Side-chain replacements in a minibinder for an anti-sigma factor antagonist

The target is the anti-sigma factor antagonist from Alteromonas sediminis.

Target sequence: MIMHIVHQQKNDGYLTVKVSGEMDSSRCAKVQPTIETIIQNGAQATVELDMSRVTFLDSSGVGLIVFMFKRLKATGGDLKLHSVNGQPRELIELLRIDKAMDVSWTHKETHRLAS

Starting binder sequence: MSDFEEIELIIKTFIAFLADSDDDDFDYSEFEDFFYDLAEQIGELFKKLNPKEKKYFVKIINDALKEAEKSDKDDSENFKFYIKQLKNLAEILQ

Here is the predicted structure of the unmutated complex.
């Protein structure tokens, strides 16, 4: 699955960014220039990272999230993770990332049966 | 996930927050409790490891601390915080 970043609108000190797919080392490396642009556009603002469609997160993906967070906080801005679910939620809770930054969950169970 | 793999991931996260510590624009004082909680988590899991696994992590942290203490960056508040956190982790792994 290919990692996509769908850039979103900036309103009143907010920038919403949608991420989908797998956040692993190869895919995170490919999006690095886009991440730098998001950090520049989100300086002194709150960037809300919509993770509703992120299906996989590893240590490289966590590293990218932490990198964004530190860069935004250094400007006086902030990073919020939104709609975290599935395996990414399990990893973020394990690593206590939700104790360091603002994280909201979606309790979205993939249906085990057709509904 | 094994206890070994879990500790490795937590240590990677710990270091990721501290990376590029010579950038003084980031205020680590807000995160002392976060790093304390991660170090406690590492310590609890560390007790479950066999002696070979324990030696592996002890060596990694002590080598990182030795390398950091050789640095000429001793006037950076963020670098001082980095060394403080490594020392705390090394004590927990004793």
């Amino acid at each position: 699955m290919i990692m996509h970043i769908v850039h979103q609108q900036k309103n009143d000190g907010y920038l919403t960014v949608k991420v989908s797919g797998e956040m692993d080392s190869s895919r995170c490396a490919k999006v690095q220039p886009t991440i730098e642009t998001i950090i520049q556009n989100g300086a002194q603002a709150t960037v809300e990272l919509d993770m509703s469609r992120v299906t996989f997160l590893d240590s490289s993906g966590v590293g990218l999230i932490v990198f964004m967070f530190k860069r935004l906080k250094a400007t006086g801005g902030d990073l919020k993770l939104h709609s975290v679910n599935g395996q990414p939620r399990e990893l973020i809770e394990l690593l206590r990332i939700d104790k360091a930054m603002d994280v909201s969950w979606t309790h979205k169970e993939t249906h085990r049966l057709a509904s | 996930m094994s206890d070994f793999e879990e500790i490795e991931l937590i240590i990677k996260t710990f270091i990721a927050f501290l990376a590029d510590s010579d950038d003084d624009d980031f205020d680590y004082s807000e995160f002392e409790d976060f790093f304390y909680d991660l170090a406690e988590q590492i310590g609890e899991l560390f007790k479950k490891l066999n002696p070979k696994e324990k030696k592996y992590f002890v060596k990694i942290i002590n080598d990182a601390l030795k390398e950091a203490e050789k640095s000429d960056k001793d006037d950076s508040e963020n670098f001082k915080f980095y060394i403080k956190q490594l020392k705390n982790l090394a004590e927990i792994l004793q």

All structures and effects on binding described here come from computed models of the complex, and none is measured.

The first trial makes two replacements, A16F and F34I. In the binder's first helix, Ala16 only grazes the target's Val66 and Lys70, while Phe34, in the second helix, lies against the target's Arg96, Lys99 and Ala100. The variant ranks lower, so the starting design remains the current lead. Ile34 keeps the same neighbors, but Phe16 finds no lasting partner, and the binder's Glu30 and Gln41 lose interactions. Either the added bulk or the missing ring could be responsible.

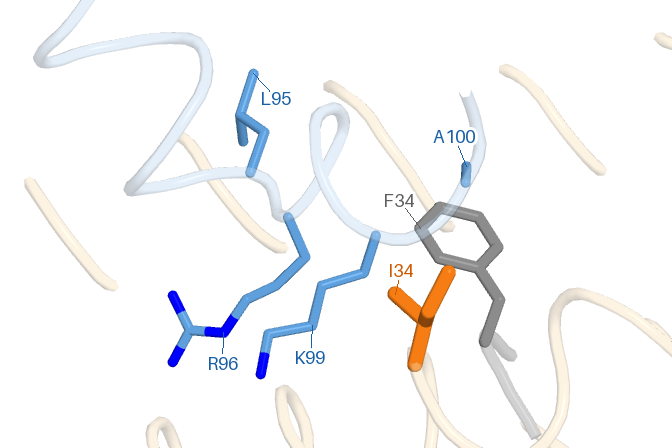
F34I beside the target's Leu95, Arg96, Lys99 and Ala100, with the old side chain gray, the new one orange and target residues blue. Each close-up shows one of several predicted models, with close polar atoms joined by dashes; only those that persist from model to model count as bonds in the text.

Y28F removes a hydroxyl in the second helix, where Tyr28 hydrogen-bonds to the target's Lys70. Predicted affinity is about the same, and the replacement is not kept. Phe28 only brushes the lysine, so that hydrogen bond seems to be worth little, perhaps because water can serve a lysine equally well.

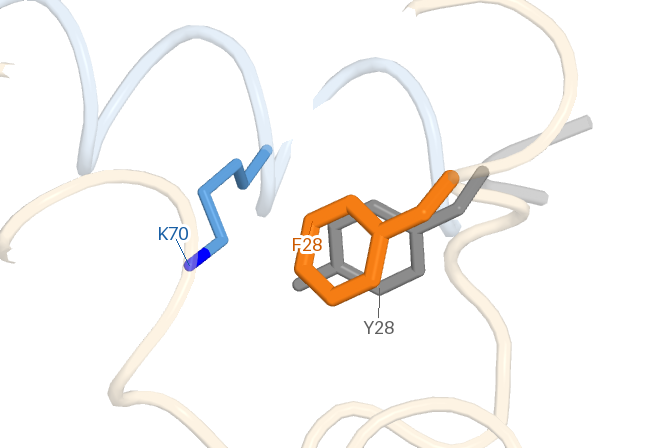
Y28F next to the target's Lys70.

F31Y and F34Y add hydroxyls to two rings of the second helix. Phe31 rests on the target's Phe69 and Ala100, and Phe34 on its Arg96, Lys99 and Ala100. Computed binding goes up, making this the current lead. Tyr34 keeps its packing and adds a hydrogen bond to the backbone of the target's Leu95, which the binder's Ile10 now also reaches. Tyr31 stays on Phe69. The new bond is a plausible source of the gain, though the two replacements are not separated here.

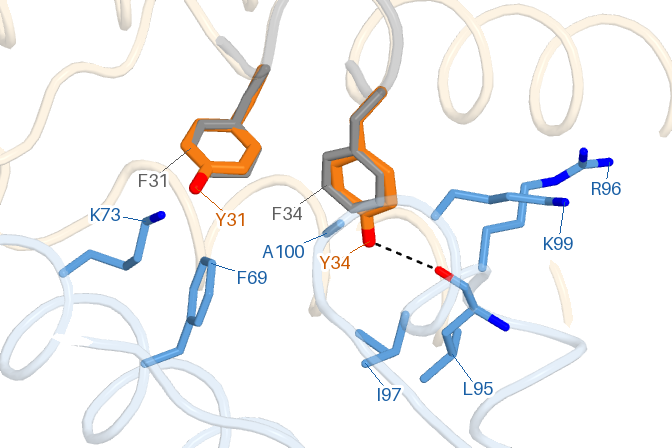
F31Y and F34Y with the target's Phe69, Lys73, Leu95, Arg96, Ile97, Lys99 and Ala100.

D25G strips the side chain from Asp25, which sits in the loop after the first helix and touches the target's Ala74. The ranking hardly moves, and the lead stays. Gly25 only skims the target's Lys73 and Ala74, suggesting that this aspartate contributes little.

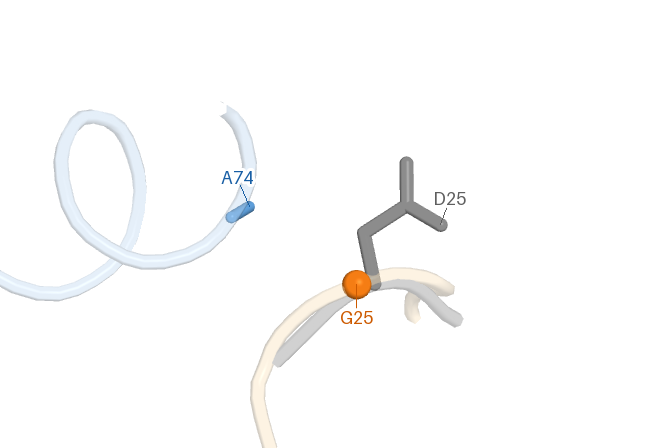
D25G near the target's Ala74.

Y82R changes a residue in the fourth helix, where Tyr82 has no consistent contact with the target. The variant ranks higher and becomes the current lead. Arg82 makes no such contact either, although the binder's Ser21 now meets the target's Phe67. An indirect effect on the binder's fold or loop is possible, but the contacts don't explain the gain.

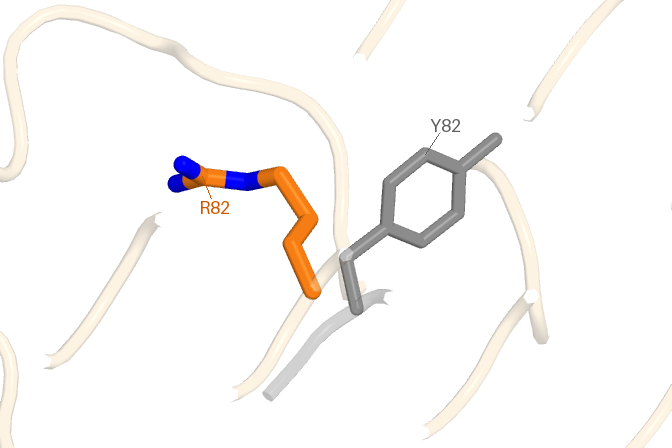
Y82R, with no target residue close enough to be drawn.

The next trial combines D25G with L38Q. Asp25 touches the target's Ala74, and Leu38, in the second helix, is at the fringe of the target's Leu95 and Arg96. Computed binding stays level, and neither replacement is kept. Gln38 hydrogen-bonds to the backbone of Leu95 and leans on Arg96, while Gly25 hardly reaches Ala74. The new bond may simply repay the cost of taking an amide out of water.

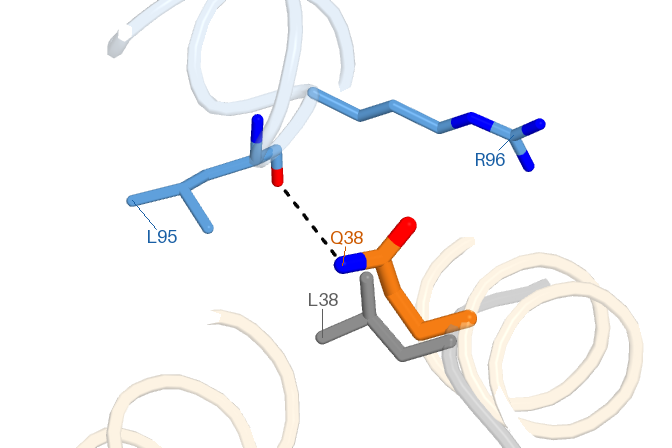
L38Q beside the target's Leu95 and Arg96.

S21R and D25H both alter the loop, where Ser21 touches the target's Phe67 and Asp25 its Ala74. Predicted affinity is essentially unchanged, so the lead stands. His25 keeps the Ala74 contact, but Arg21 has no stable partner. Both positions appear tolerant, even of a more positive charge.

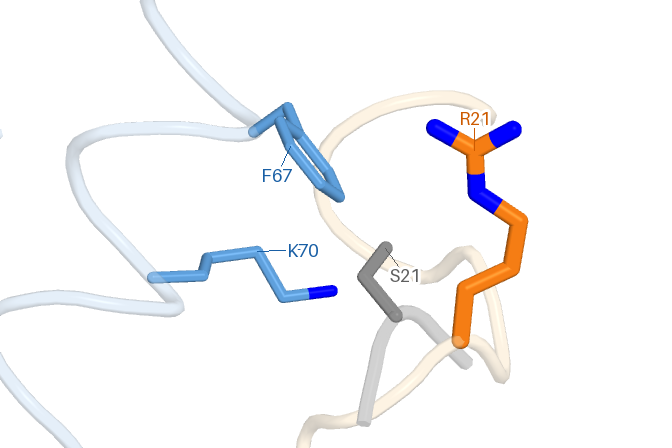
S21R with the target's Phe67 and Lys70.

A16L comes together with Y31F, which restores the original ring. Ala16 lightly touches the target's Val66 and Lys70, and Tyr31 lies on its Phe69 and Ala100. This variant ranks alongside the lead and is set aside. Leu16 reaches the target's Gly63 and Val66, and Phe31 holds the same partners as the tyrosine. Unless the two effects cancel, the hydroxyl at 31 is dispensable, which points to Tyr34 as the more useful of the tyrosines added earlier.

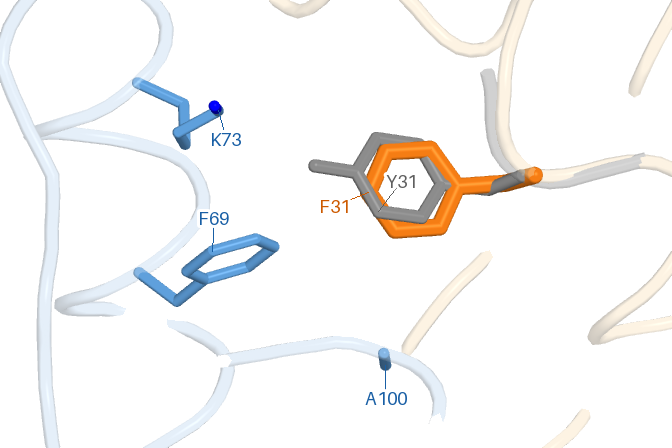
Y31F with the target's Phe69, Lys73 and Ala100.

Y31W and Y34K change both of those tyrosines. Tyr31 covers the target's Phe69 and Ala100, while Tyr34 bonds to its Leu95 backbone and rests on Arg96 and Ala100. Computed binding goes down sharply, and both replacements are dropped. The model no longer places the binder with confidence, so there are no new contacts to read. Lysine gives up the ring and brings positive charge toward the target's Arg96 and Lys99, and tryptophan may be too large. Either could be damaging.

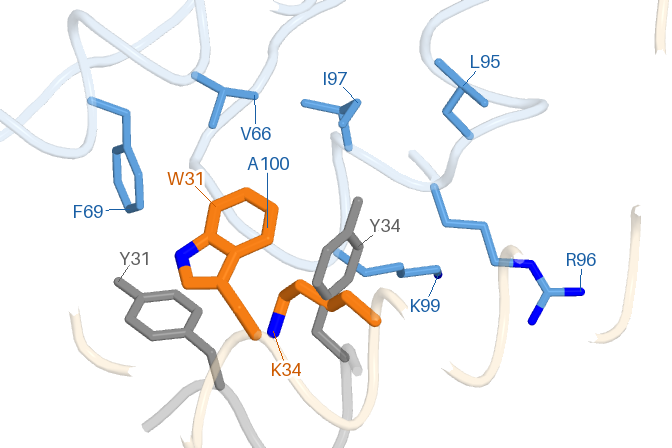
Y31W and Y34K with the target's Val66, Phe69, Leu95, Arg96, Ile97, Lys99 and Ala100.

S21M and A68L put larger hydrophobic residues in the loop and third helix. Ser21 touches the target's Phe67, and Ala68 is outside the interface. The ranking is about the same, leaving the lead in place. Met21 spans the target's Phe67 and Arg71 and bonds to Lys70 through its backbone, while Leu68 makes no target contact. The binder's Asp20 gains a backbone bond to Lys70 as Ala19 loses one, so the loop seems mostly to trade interactions.

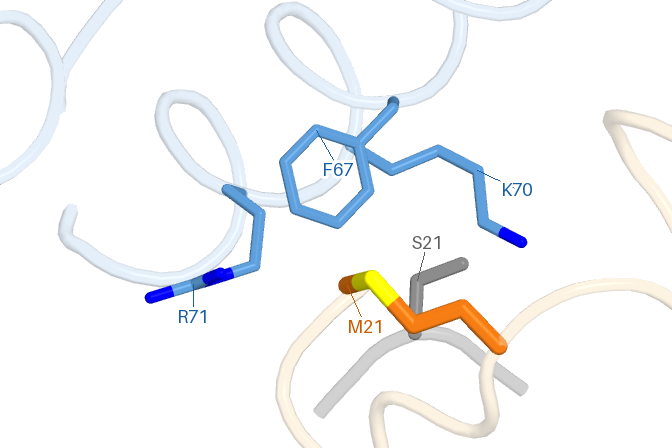
S21M with the target's Phe67, Lys70 and Arg71.

Y28R and Y31L remove two rings from the second helix. Tyr28 hydrogen-bonds to the target's Lys70, and Tyr31 contacts its Phe69 and Ala100. Predicted affinity shows no clear change, and the pair is not adopted. Arg28 puts a like charge near Lys70, and Leu31 retains only Ala100. The binder's Phe17 loses Lys70 but reaches the target's Met101, and its Glu30 forms a salt bridge with the target's Lys73. These gains may offset the losses, and a ring at 31 appears optional.

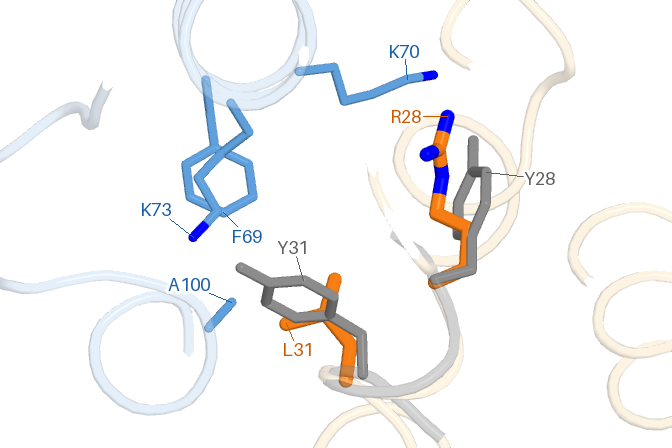
Y28R and Y31L with the target's Phe69, Lys70, Lys73 and Ala100.

K73E and E77K swap charges between the binder's own Lys73, in a loop, and Glu77, in the fourth helix. Neither normally touches the target. Computed binding holds steady, and the lead is retained. The new residues also stay out of the interface and the net charge is the same, which probably accounts for the flat result.

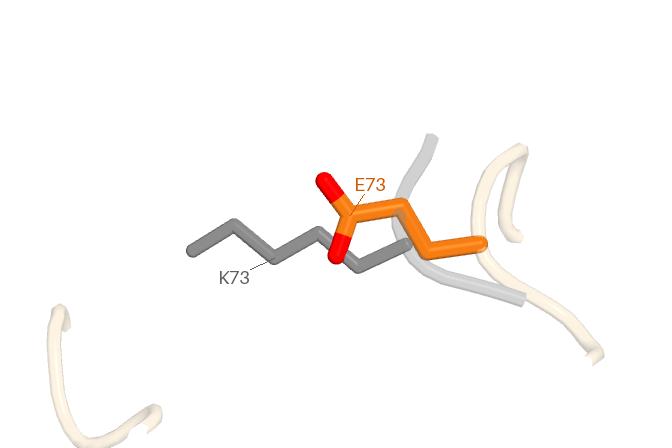
K73E in the binder, with no target residue near enough to be drawn.

I10V shortens Ile10, which meets the target's Leu95 from the first helix, and L38Y enlarges Leu38, in loose contact with the target's Leu95 and Arg96. The variant ranks lower and is discarded. Val10 touches the target's Leu94 and Leu95, and Tyr38 lies against Leu95 and Arg96, bonding to the Leu95 backbone. Meanwhile Tyr34 gives up its own bond there for one to the Arg96 backbone. The two tyrosines may compete for one site, though the smaller valine could also carry the cost.

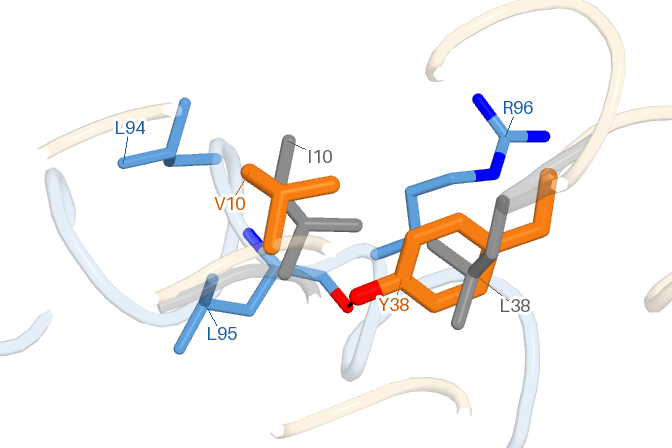
I10V and L38Y around the target's Leu94, Leu95 and Arg96.

L9F and L18M both fall in the first helix. Leu9 touches the target's Ser59, and Leu18 just reaches its Lys70. Predicted affinity is higher, and this becomes the current lead. Phe9 spreads across the target's Asp58, Ser59 and Leu91, while Met18 remains marginal. The binder's Thr13 and Ala16 also settle against the target's Val62 and Val66, although Tyr28 loses its hydrogen bond. The larger ring probably fills space that leucine left open, but a contribution from Met18 can't be excluded.

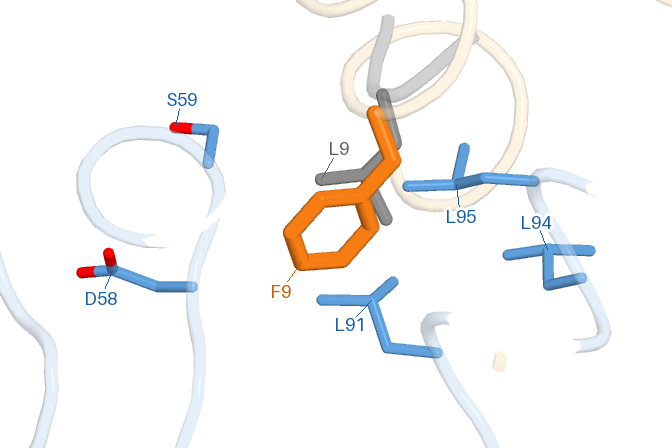
L9F with the target's Asp58, Ser59, Leu91, Leu94 and Leu95.

M18Q and Y34D come next. Met18 has only a glancing contact with the target's Lys70, whereas Tyr34 bonds to its Leu95 backbone and covers Arg96 and Ala100. The variant ranks far lower, and the lead is unchanged. No reliable binding position emerges. Aspartate is probably too short and polar to stand in for the ring, though glutamine at 18 might also unsettle the binder's fold.

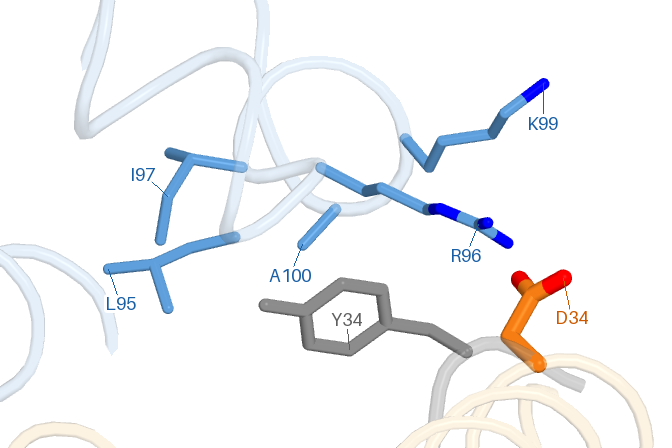
Y34D, laid onto the earlier design's pose, with the target's Leu95, Arg96, Ile97, Lys99 and Ala100.

F26W enlarges the loop's Phe26, which nestles among the target's Phe69, Lys70 and Lys73. Computed binding goes down, so phenylalanine stays. Trp26 has the same partners, but the binder's Phe17, Ser21 and Asp22 lose their packing against the target's Lys70, Phe67 and Arg71, respectively. The bigger ring likely nudges the loop out of place, and new polar contacts from the second helix don't compensate.

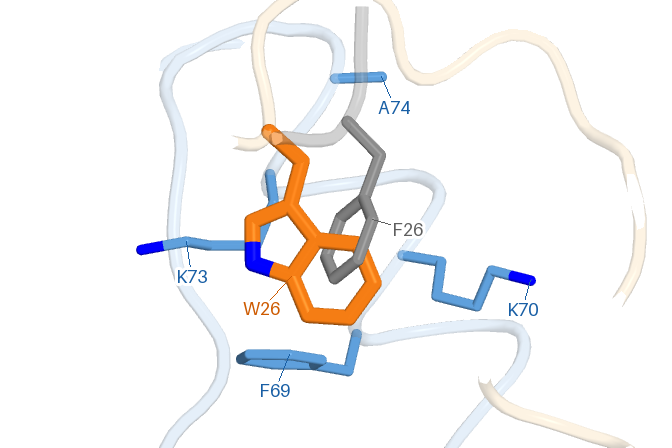
F26W with the target's Phe69, Lys70, Lys73 and Ala74.

T13E and A16E place acids on the first helix. Thr13 contacts the target's Val62, and Ala16 rests on its Val66, with a backbone bond to Lys70. Predicted affinity is lower, and neither is carried forward. Glu13 touches the target's Leu95 instead, Glu16 loses regular contact, and the binder's Phe17 comes away from the target's Phe69. Charged groups probably fit poorly on this hydrophobic patch, although their separate costs are unknown.

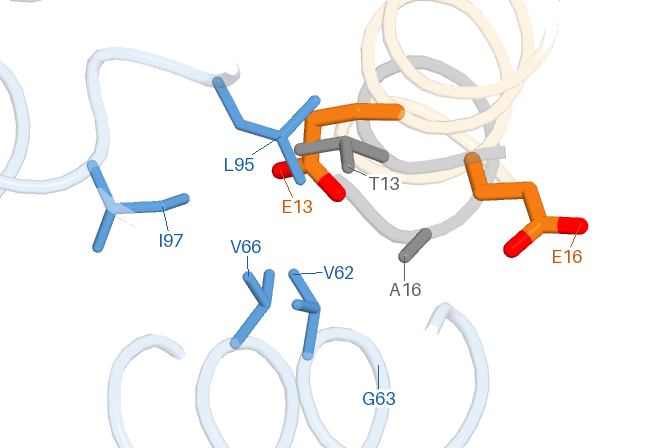
T13E and A16E with the target's Val62, Gly63, Val66, Leu95 and Ile97.

D22G removes the side chain of Asp22, a loop residue lying against the target's Arg71. Computed binding goes down steeply, and the lead keeps its aspartate. The model can't settle on a bound arrangement. Glycine removes a negative charge beside the arginine and makes the backbone more flexible, so Asp22 may both attract the target and hold the loop's shape.

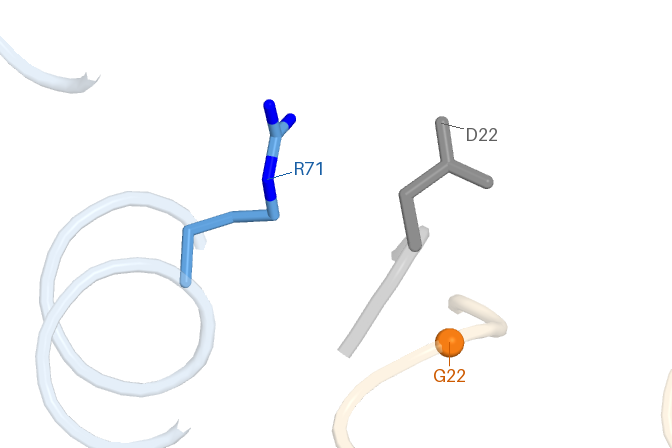
D22G, laid onto the earlier design's pose, beside the target's Arg71.

Y34E changes only Tyr34, with its bond to the target's Leu95 backbone and its packing against Arg96 and Ala100. The variant ranks far lower and is not kept. Again there is no dependable model of the complex. An acid might look suitable near the target's Arg96 and Lys99, but it can neither supply the ring's nonpolar surface nor donate a hydrogen bond. Losing those features would also fit the results with lysine and aspartate here.

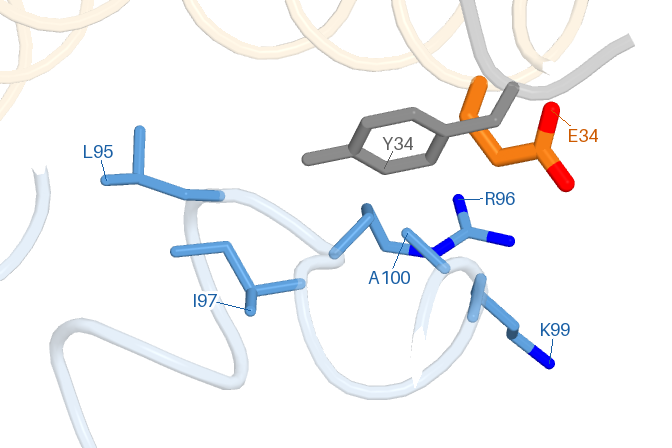
Y34E with the target's Leu95, Arg96, Ile97, Lys99 and Ala100.

The best design overall carries L9F, L18M, F31Y, F34Y and Y82R. It ranks far higher than the start, and its interface is predicted with confidence.

Final binder sequence: MSDFEEIEFIIKTFIAFMADSDDDDFDYSEYEDYFYDLAEQIGELFKKLNPKEKKYFVKIINDALKEAEKSDKDDSENFKFRIKQLKNLAEILQ

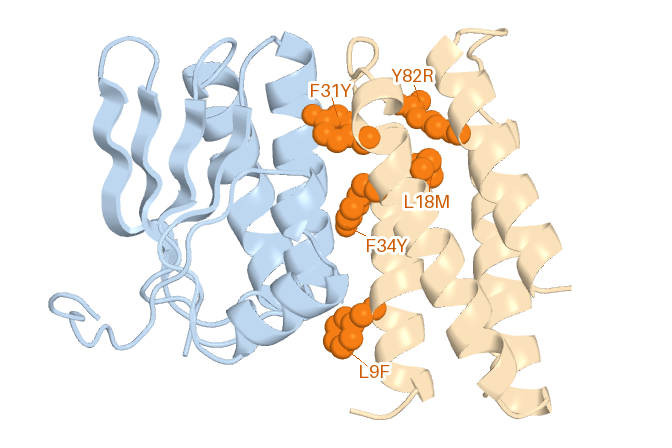
The final complex, with the target pale blue, the binder pale orange and side chains that differ from the start as orange spheres.

For this target, the predictions favor nonpolar packing along the first helix. That means a phenylalanine at binder position 9 against the target's Asp58, Ser59 and Leu91, Ile10 against Leu95, and uncharged residues at 13 and 16 over Val62 and Val66. Phe17, never varied, sits against the target's Val66, Phe69 and Lys70. In the loop, they favor Asp22 beside the target's Arg71 and phenylalanine at 26, while 21 and 25 accept varied side chains. In the second helix, 34 does best as tyrosine, covering the target's Arg96 and Ala100 and bonding to its Leu95 backbone. Position 31 takes tyrosine, phenylalanine or leucine, and 28 is permissive. Arginine at 82 is favored for unclear reasons, despite ending up near the target's like-charged Lys70.

The predictions argue most strongly against a charged residue at binder position 34 or glycine at 22, and also against tryptophan at 26 and paired acids at 13 and 16. Phenylalanine at 16 and tyrosine at 38 deserve caution, though each ranks lower only alongside another replacement.